User: The target is a bacterial ParB/Sulfiredoxin domain-containing protein: MPVIDLAWHLDLPFWANGGKPFKVRPSAVAADRSRYPAQWERTMAADLRFALHARTRSTGQVVILDGIHRLLKASILGWPTVNVRLLTEADLDDIAIAAPR

The starting design is an 85-residue minibinder: DEWERLLENFIRDFEEEYPGVTLSFTVRDVDDDGEVEISLELTFPKGGETVQISVRFRTPKEDAVSIFDDRLNFLRSLYLYFQER

In silico complex, binder last:
């Protein structure tokens, strides 16, 4: 799947800063690795052999569920595509467990 | 202990962002002094039922905050998916 079609995820504030979640954009890590050394190290350790997990919105847009470090690594390395596994509604329902009352 | 307090702050901030959600975790020391096993559980109401999503991972203590953050992003993405349905 083309990295450019997924790259909008890299501008979302996915990662924590100073114990506060959802503050740091992956693109900021790529722009200043010295400011975010742990996220840079985690990104460079990502294994691109494993497919990202994603779902499709009703609009057809692909949304990543898991693998933002892999996406960022692919973007930094200039890869044109990444491997993506699209999860079905059945796959997602299997992840969630309804608790009895 | 300092990293566990950060995890508790993550929980609080997550629950503030998504009212009605309960997020909890447990930590178990693995025999190697440098590693822990963390179980993280997201619970929320949907359609008269309570939905539960659980993740478990083993990590060196120095990586625990970073991996926990990643797992929070995964749980958030699943929660938002269920809210859209």
């Amino acid at each position: 799947m083309p990295v450019i079609d997924l790259a909008w995820h890299l501008d979302l504030p996915f990662w924590a800063n100073g114990g506060k979640p959802f503050k740091v954009r992956p693109s900021a890590v790529a722009a200043d690795r010295s400011r975010y050394p742990a996220q840079w190290e985690r990104t460079m350790a990502a294994d691109l052999r494993f497919a990202l997990h994603a779902r499709t919105r009703s609009t057809g847009q692909v949304v990543i569920l898991d693998g933002i470090h892999r996406l960022l690594k692919a973007s930094i390395l200039g890869w044109p595509t990444v491997n993506v596994r699209l999860l079905t509604e059945a796959d997602l329902d299997d992840i969630a467990i309804a608790a009895p009352r | 202990d300092e990293w566990e307090r950060l995890l508790e702050n993550f929980i609080r901030d997550f629950e503030e962002e998504y009212p009605g959600v309960t997020l909890s975790f447990t930590v178990r020391d693995v025999d190697d002094d440098g590693e822990v096993e963390i179980s993280l559980e997201l619970t929320f109401p949907k359609g008269g039922e309570t939905v539960q999503i659980s993740v478990r991972f083993r990590t060196p203590k120095e990586d625990a905050v970073s991996i926990f953050d990643d797992r929070l992003n995964f749980l958030r993405s699943l929660y938002l998916y269920f809210q859209e349905r």

How does it sit?

Reply: All structures and binding outcomes here are computed predictions, not assay measurements. The binder's first helix rests on a target loop around Pro21 and Phe22. Its second helix runs past that loop and the target's Arg42, Asp66, Leu65 and Arg55, while its third strand pairs with the target's backbone at Ile97 and Ala99.

User: Say whether Glu17→Ile raises binding.

Reply: It is predicted to. Glu17, in the first helix, has no stable contact, whereas Ile packs against the target's Phe22. Binder Leu72 also reaches that ring, and binder Asp13 gains a salt bridge to the target's Lys20. A nonpolar side chain probably suits the aromatic surface better than a carboxylate. This mutant becomes the baseline.

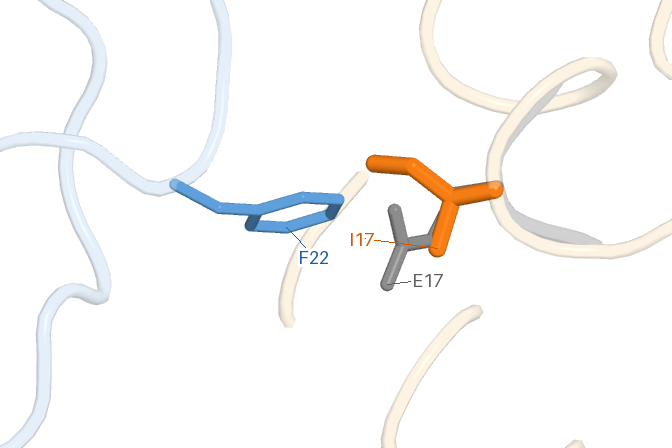
Glu17→Ile beside the target's Phe22, with the old side chain gray, the new one orange and target residues blue. In every panel, a dashed line is a polar contact in that particular model; the text counts only contacts that most of the models share.

User: Characterise the effect of Tyr81→Ile.

Reply: Unfavourable: predicted binding suffers, so Tyr stays. In the second helix, Tyr81 lies against the target's Arg55 and Leu92. Ile keeps Arg55 and trades Leu92 for Leu65, while the binder's Asp13 and Glu84 lose their salt bridges. A short, wholly nonpolar side chain may be a poor neighbour for arginine.

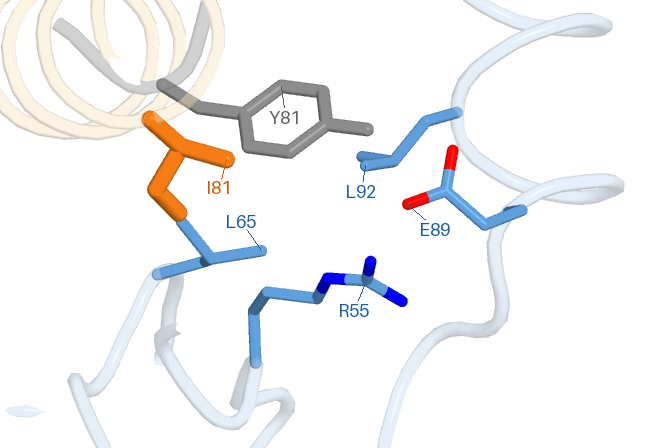
Tyr81→Ile with the target's Arg55, Leu65, Glu89 and Leu92.

User: Where does Asp13→Lys stand relative to the baseline?

Reply: Ahead, by prediction, and it is carried forward. This first-helix position still packs on the target's Pro21 but gives up the salt bridge to Lys20. Binder Asn9 gains a hydrogen bond to the backbone of the target's Gly19. That exchange does not clearly explain the improvement.

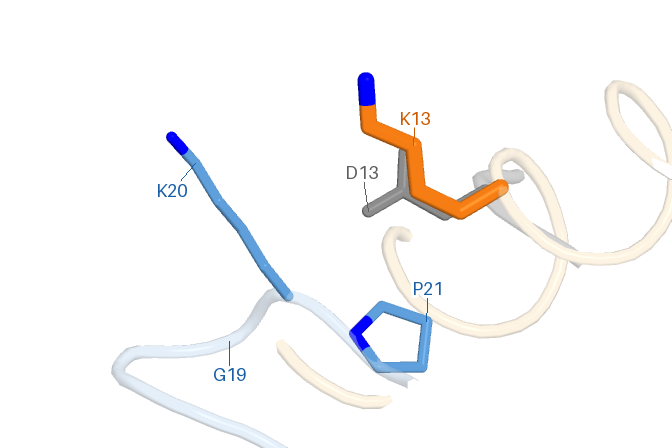
Asp13→Lys with the target's Gly19, Lys20 and Pro21.

User: Does Ile17→Leu + Phe74→Arg sacrifice binding strength?

Reply: Yes, predicted strength falls sharply, and the pair is dropped. In the baseline, Ile17 touches the target's Phe22, and Phe74, in the second helix, covers its Leu65 and Asp66. The mutant has no reliable docking arrangement to inspect. Burying a charge against Leu65 could be costly, but neither substitution is isolated.

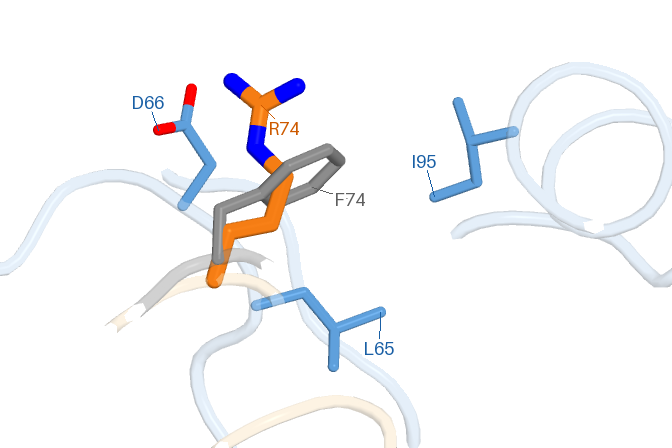
Phe74→Arg with the target's Leu65, Asp66 and Ile95.

User: Say whether Arg71→His raises binding.

Reply: It doesn't; it lowers predicted binding, so Arg stays. From the second helix, Arg71 forms a salt bridge with the target's Asp66. His makes no lasting contact, binder Phe74 slips off Asp66, and binder Asn9 loses its hydrogen bond. Histidine is probably too short and too seldom charged to substitute.

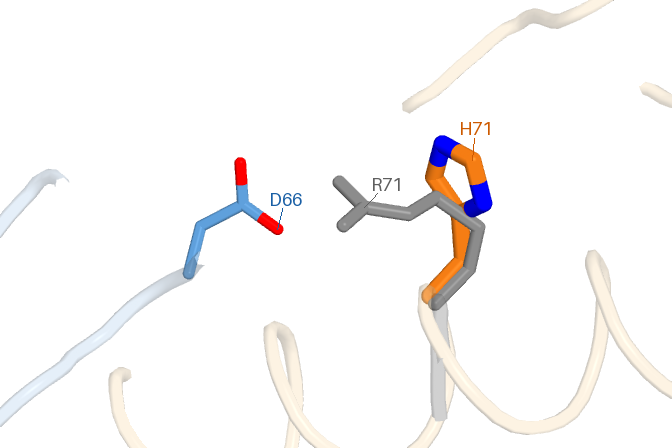
Arg71→His with the target's Asp66.

User: Characterise the effect of Lys13→Glu + Tyr81→Glu.

Reply: Favourable: modelled binding improves, giving a new baseline. Glu13 keeps the target's Pro21 and restores the bridge to Lys20. Glu81 leaves the target's Leu92, bridges Arg55 and Arg57, and packs on Val63 and Leu65, while binder Phe82 picks up Leu92. Both acids meet positive charges, a plausible benefit, though neither can be credited separately.

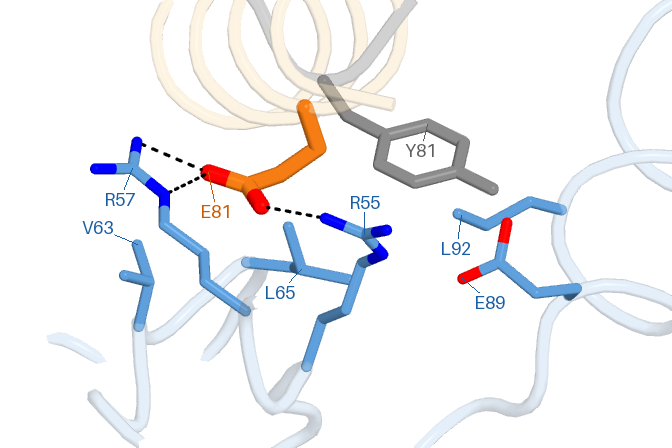
Tyr81→Glu with the target's Arg55, Arg57, Val63, Leu65, Glu89 and Leu92.

User: Where does Val51→Leu + Gln52→Arg stand?

Reply: Level with the baseline in the predictions, so it is not kept. In the third strand, Leu51 packs on the target's Ala96 and Ala98, where Val only grazes the surface. Arg52 retains Gln's backbone bond to the target's Ile97 and adds contact with Ala99. The strand may depend mainly on backbone pairing.

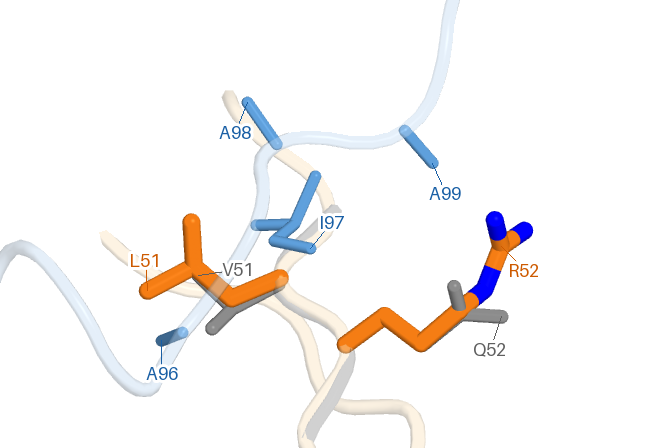
Val51→Leu + Gln52→Arg with the target's Ala96, Ile97, Ala98 and Ala99.

User: Does Asn73→Val sacrifice strength?

Reply: No, predicted strength is preserved, and the baseline stands. Asn73, in the second helix, hydrogen-bonds to the backbone of the target's Phe14 and packs on that residue and Phe22. Val keeps only the Phe14 packing, suggesting the hydrogen bond is dispensable.

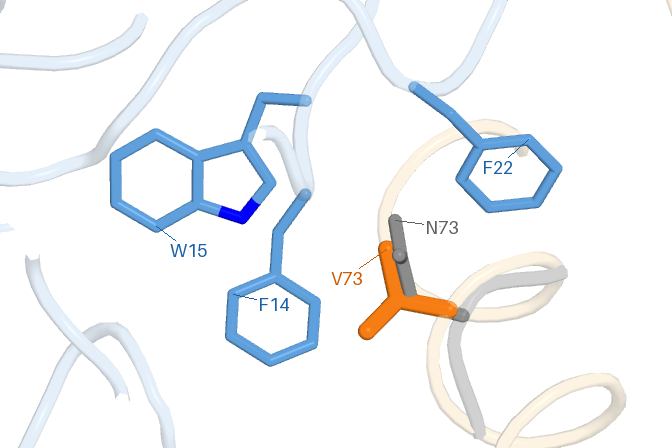
Asn73→Val with the target's Phe14, Trp15 and Phe22.

User: Say whether Asp70→Glu + Arg85→Asn raises binding.

Reply: It doesn't; computed binding drops, and both are set aside. Glu70, in the second helix, retains Asp's bridge to the target's Arg42 and adds a hydrogen bond to His69. At the binder's end, Arg85 bridges the target's Glu89 and Asp93 and packs on Leu92, whereas Asn merely brushes Arg55. Losing that charge pairing is a likely cause, though Glu70 could contribute.

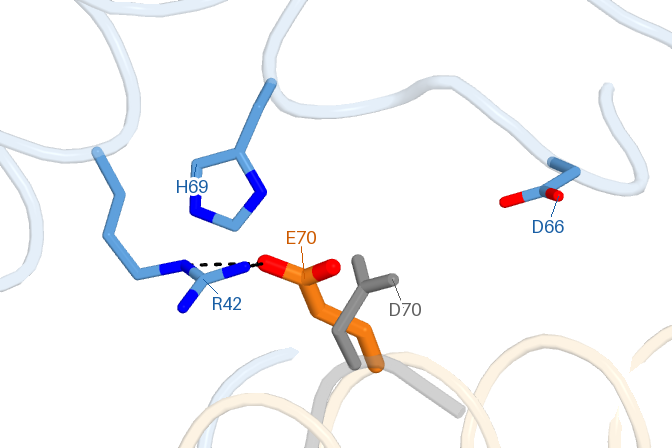
Asp70→Glu with the target's Arg42, Asp66 and His69.

User: Characterise the effect of Asn73→Gly.

Reply: Neutral: predicted binding is essentially unaltered, and Asn stays. Gly loses the contacts with the target's Phe14 and hardly reaches Phe22. As with Val, this side chain appears to matter little.

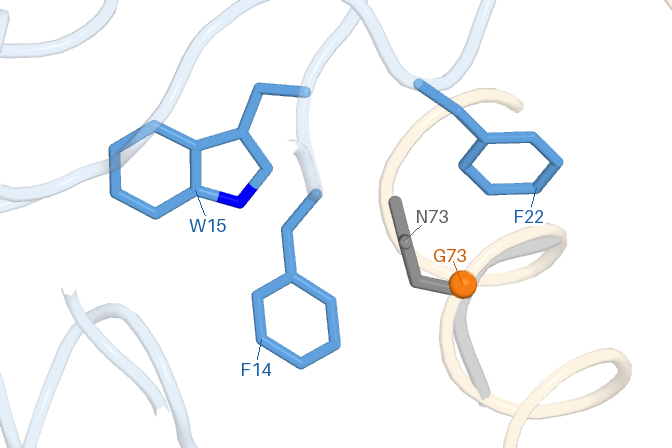
Asn73→Gly with the target's Phe14, Trp15 and Phe22.

User: Where does Glu49→Tyr stand?

Reply: Level in the model, so it is not adopted. Glu49, in the third strand, skims the target's Ala98 and Arg101, whereas Tyr lies along Ala98, Ala99 and Pro100. Binder Leu78 and Glu81 each lose some packing, perhaps offsetting the gain.

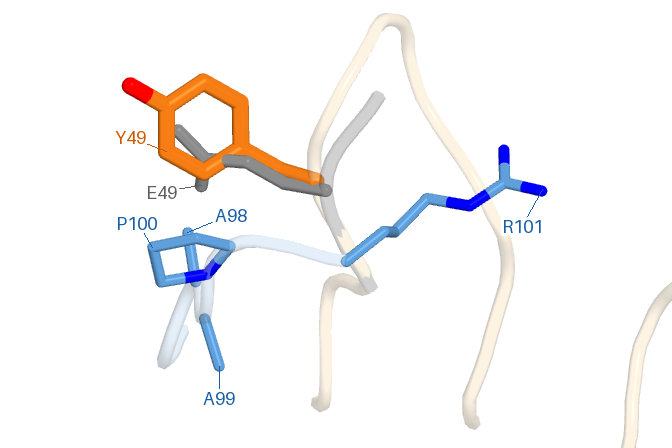
Glu49→Tyr with the target's Ala98, Ala99, Pro100 and Arg101.

User: Does Glu49→Gln sacrifice strength?

Reply: No, strength is expected to hold, and Glu remains. Gln only grazes the target's Ala98, so neither charge nor bulk seems important here.

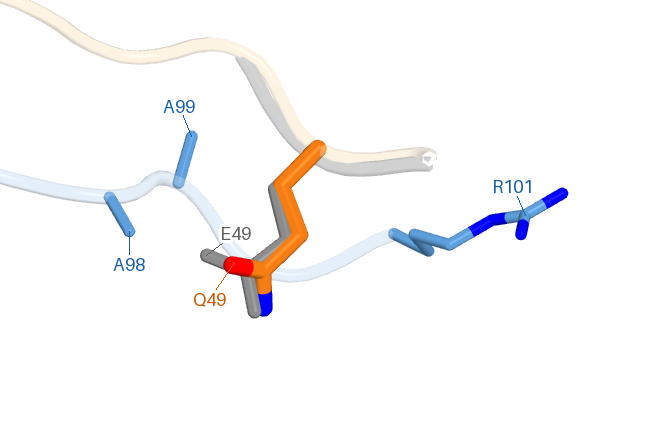
Glu49→Gln with the target's Ala98, Ala99 and Arg101.

User: Say whether Asp70→Leu raises binding.

Reply: It doesn't; predicted binding is flat, and Asp stays. Leu packs on the target's Arg42 instead of bridging it, but also removes a negative charge near the target's Asp66. The lost attraction and relieved repulsion may cancel.

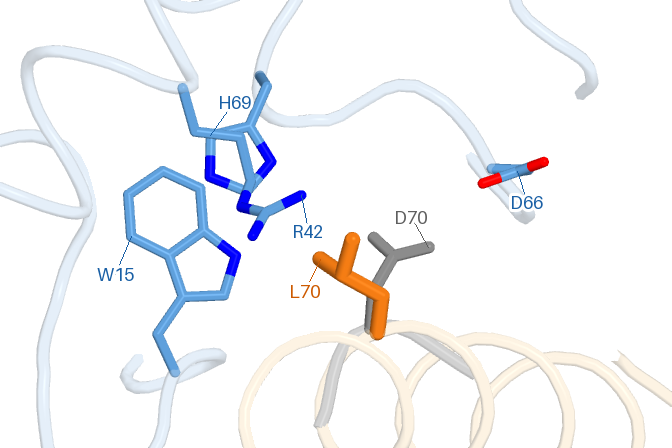
Asp70→Leu with the target's Trp15, Arg42, Asp66 and His69.

User: Characterise the effect of Glu13→Phe + Glu84→Asp.

Reply: Neutral by prediction, so neither is kept. Phe13 exchanges the bridge to the target's Lys20 for packing across Pro21, Phe22 and Lys23. Asp84, late in the second helix, keeps Glu's contact with the target's Arg57 and bridges Arg55. Each may be harmless, or their effects may balance.

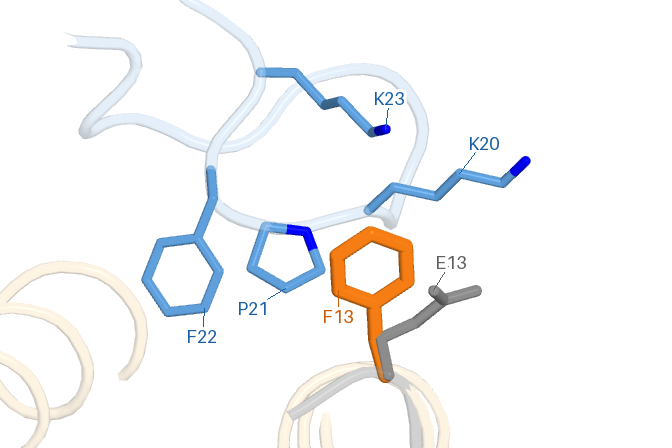
Glu13→Phe with the target's Lys20, Pro21, Phe22 and Lys23.

User: Where does Phe10→Trp stand?

Reply: Level in computed binding, and Phe remains. Both first-helix rings cover the target's Ala16, Gly19 and Pro21. Trp adds Lys20 and a hydrogen bond to the Gly18 backbone, but binder Asn9 loses its bond to Gly19, possibly an even trade.

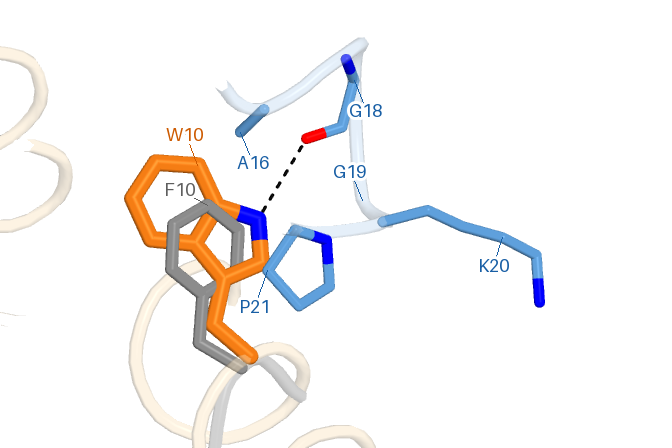
Phe10→Trp with the target's Ala16, Gly18, Gly19, Lys20 and Pro21.

User: Does Ser66→Thr sacrifice strength?

Reply: No, modelled strength is preserved, and Ser stays. Ser66, in the second helix, hydrogen-bonds to the target's Arg42, which Thr scarcely contacts. Binder Asp69 gains a hydrogen bond to the target's Gln39, which may compensate.

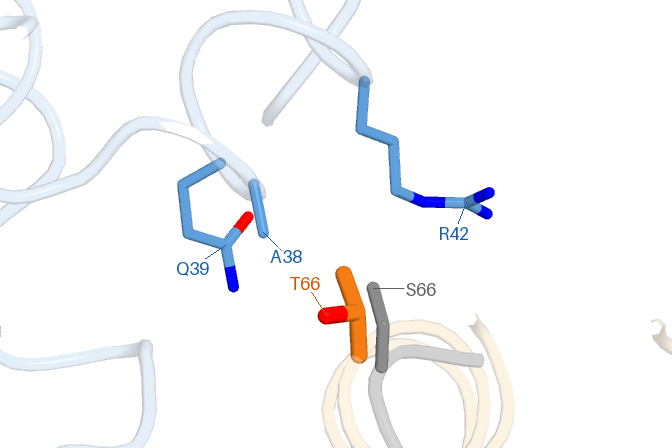
Ser66→Thr with the target's Ala38, Gln39 and Arg42.

User: Say whether Gly48→Trp raises binding.

Reply: It doesn't; predicted binding is flat, so Gly stays. Either way, this loop residue bonds to the target's Arg101 through its own backbone, and the ring finds no packing partner on the target.

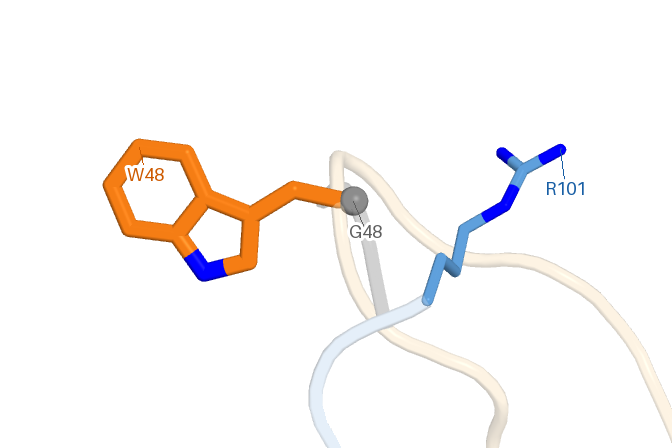
Gly48→Trp with the target's Arg101.

User: Characterise the effect of Phe14→Tyr + Gly48→Trp.

Reply: Unfavourable: predicted binding suffers, and the baseline stands. Trp48 again bonds to the target's Arg101 through backbone and is neutral alone, which implicates Tyr14. Like Phe, this first-helix residue packs on the target's Phe22, but binder Leu72 and Asn73 lose that ring as binder Tyr18 gains it. The added hydroxyl may disturb the cluster.

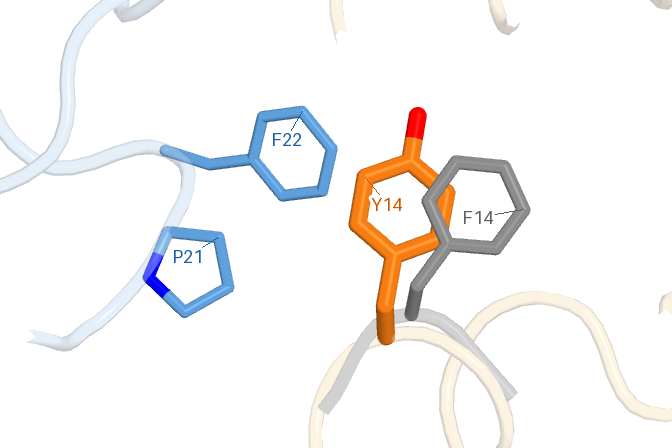
Phe14→Tyr with the target's Pro21 and Phe22.

User: Which design is best overall?

Reply: The one carrying Asp13→Glu + Glu17→Ile + Tyr81→Glu, predicted to bind far better than the start, with a confidently modelled interface: DEWERLLENFIREFEEIYPGVTLSFTVRDVDDDGEVEISLELTFPKGGETVQISVRFRTPKEDAVSIFDDRLNFLRSLYLEFQER

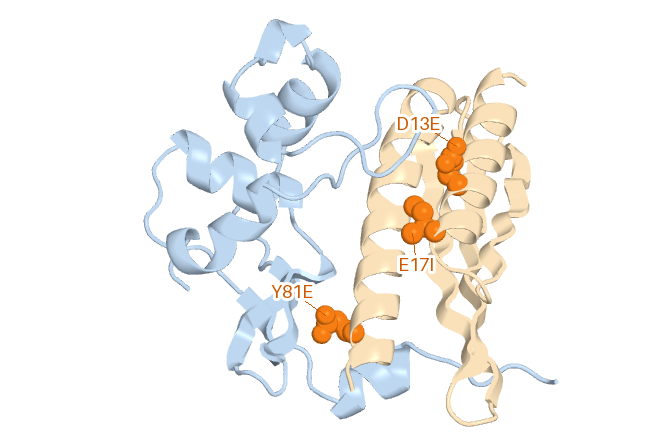
The final complex, with the target pale blue, the binder pale orange and side chains that differ from the start as orange spheres.

User: What does this target want from a binder?

Reply: The predictions favour nonpolar side chains around the target's Phe22, supplied by binder Phe14, Ile17 and Leu72, with an aromatic at binder position 10 over the same loop. They also favour matched charges: binder Arg71 against the target's Asp66 and, less certainly, Glu81 against Arg55 and Arg57, and Arg85 against Glu89 and Asp93. Binder Phe74 over the target's Leu65 seems worth preserving, as does the third strand's backbone pairing.

Binder positions 48, 49, 66, 70 and 73 tolerate change without predicted gain, and position 13 shows no simple charge preference. The predictions argue against Ile81, His71 and probably Tyr14 in the binder, and against pairing Leu17 with Arg74 or Glu70 with Asn85.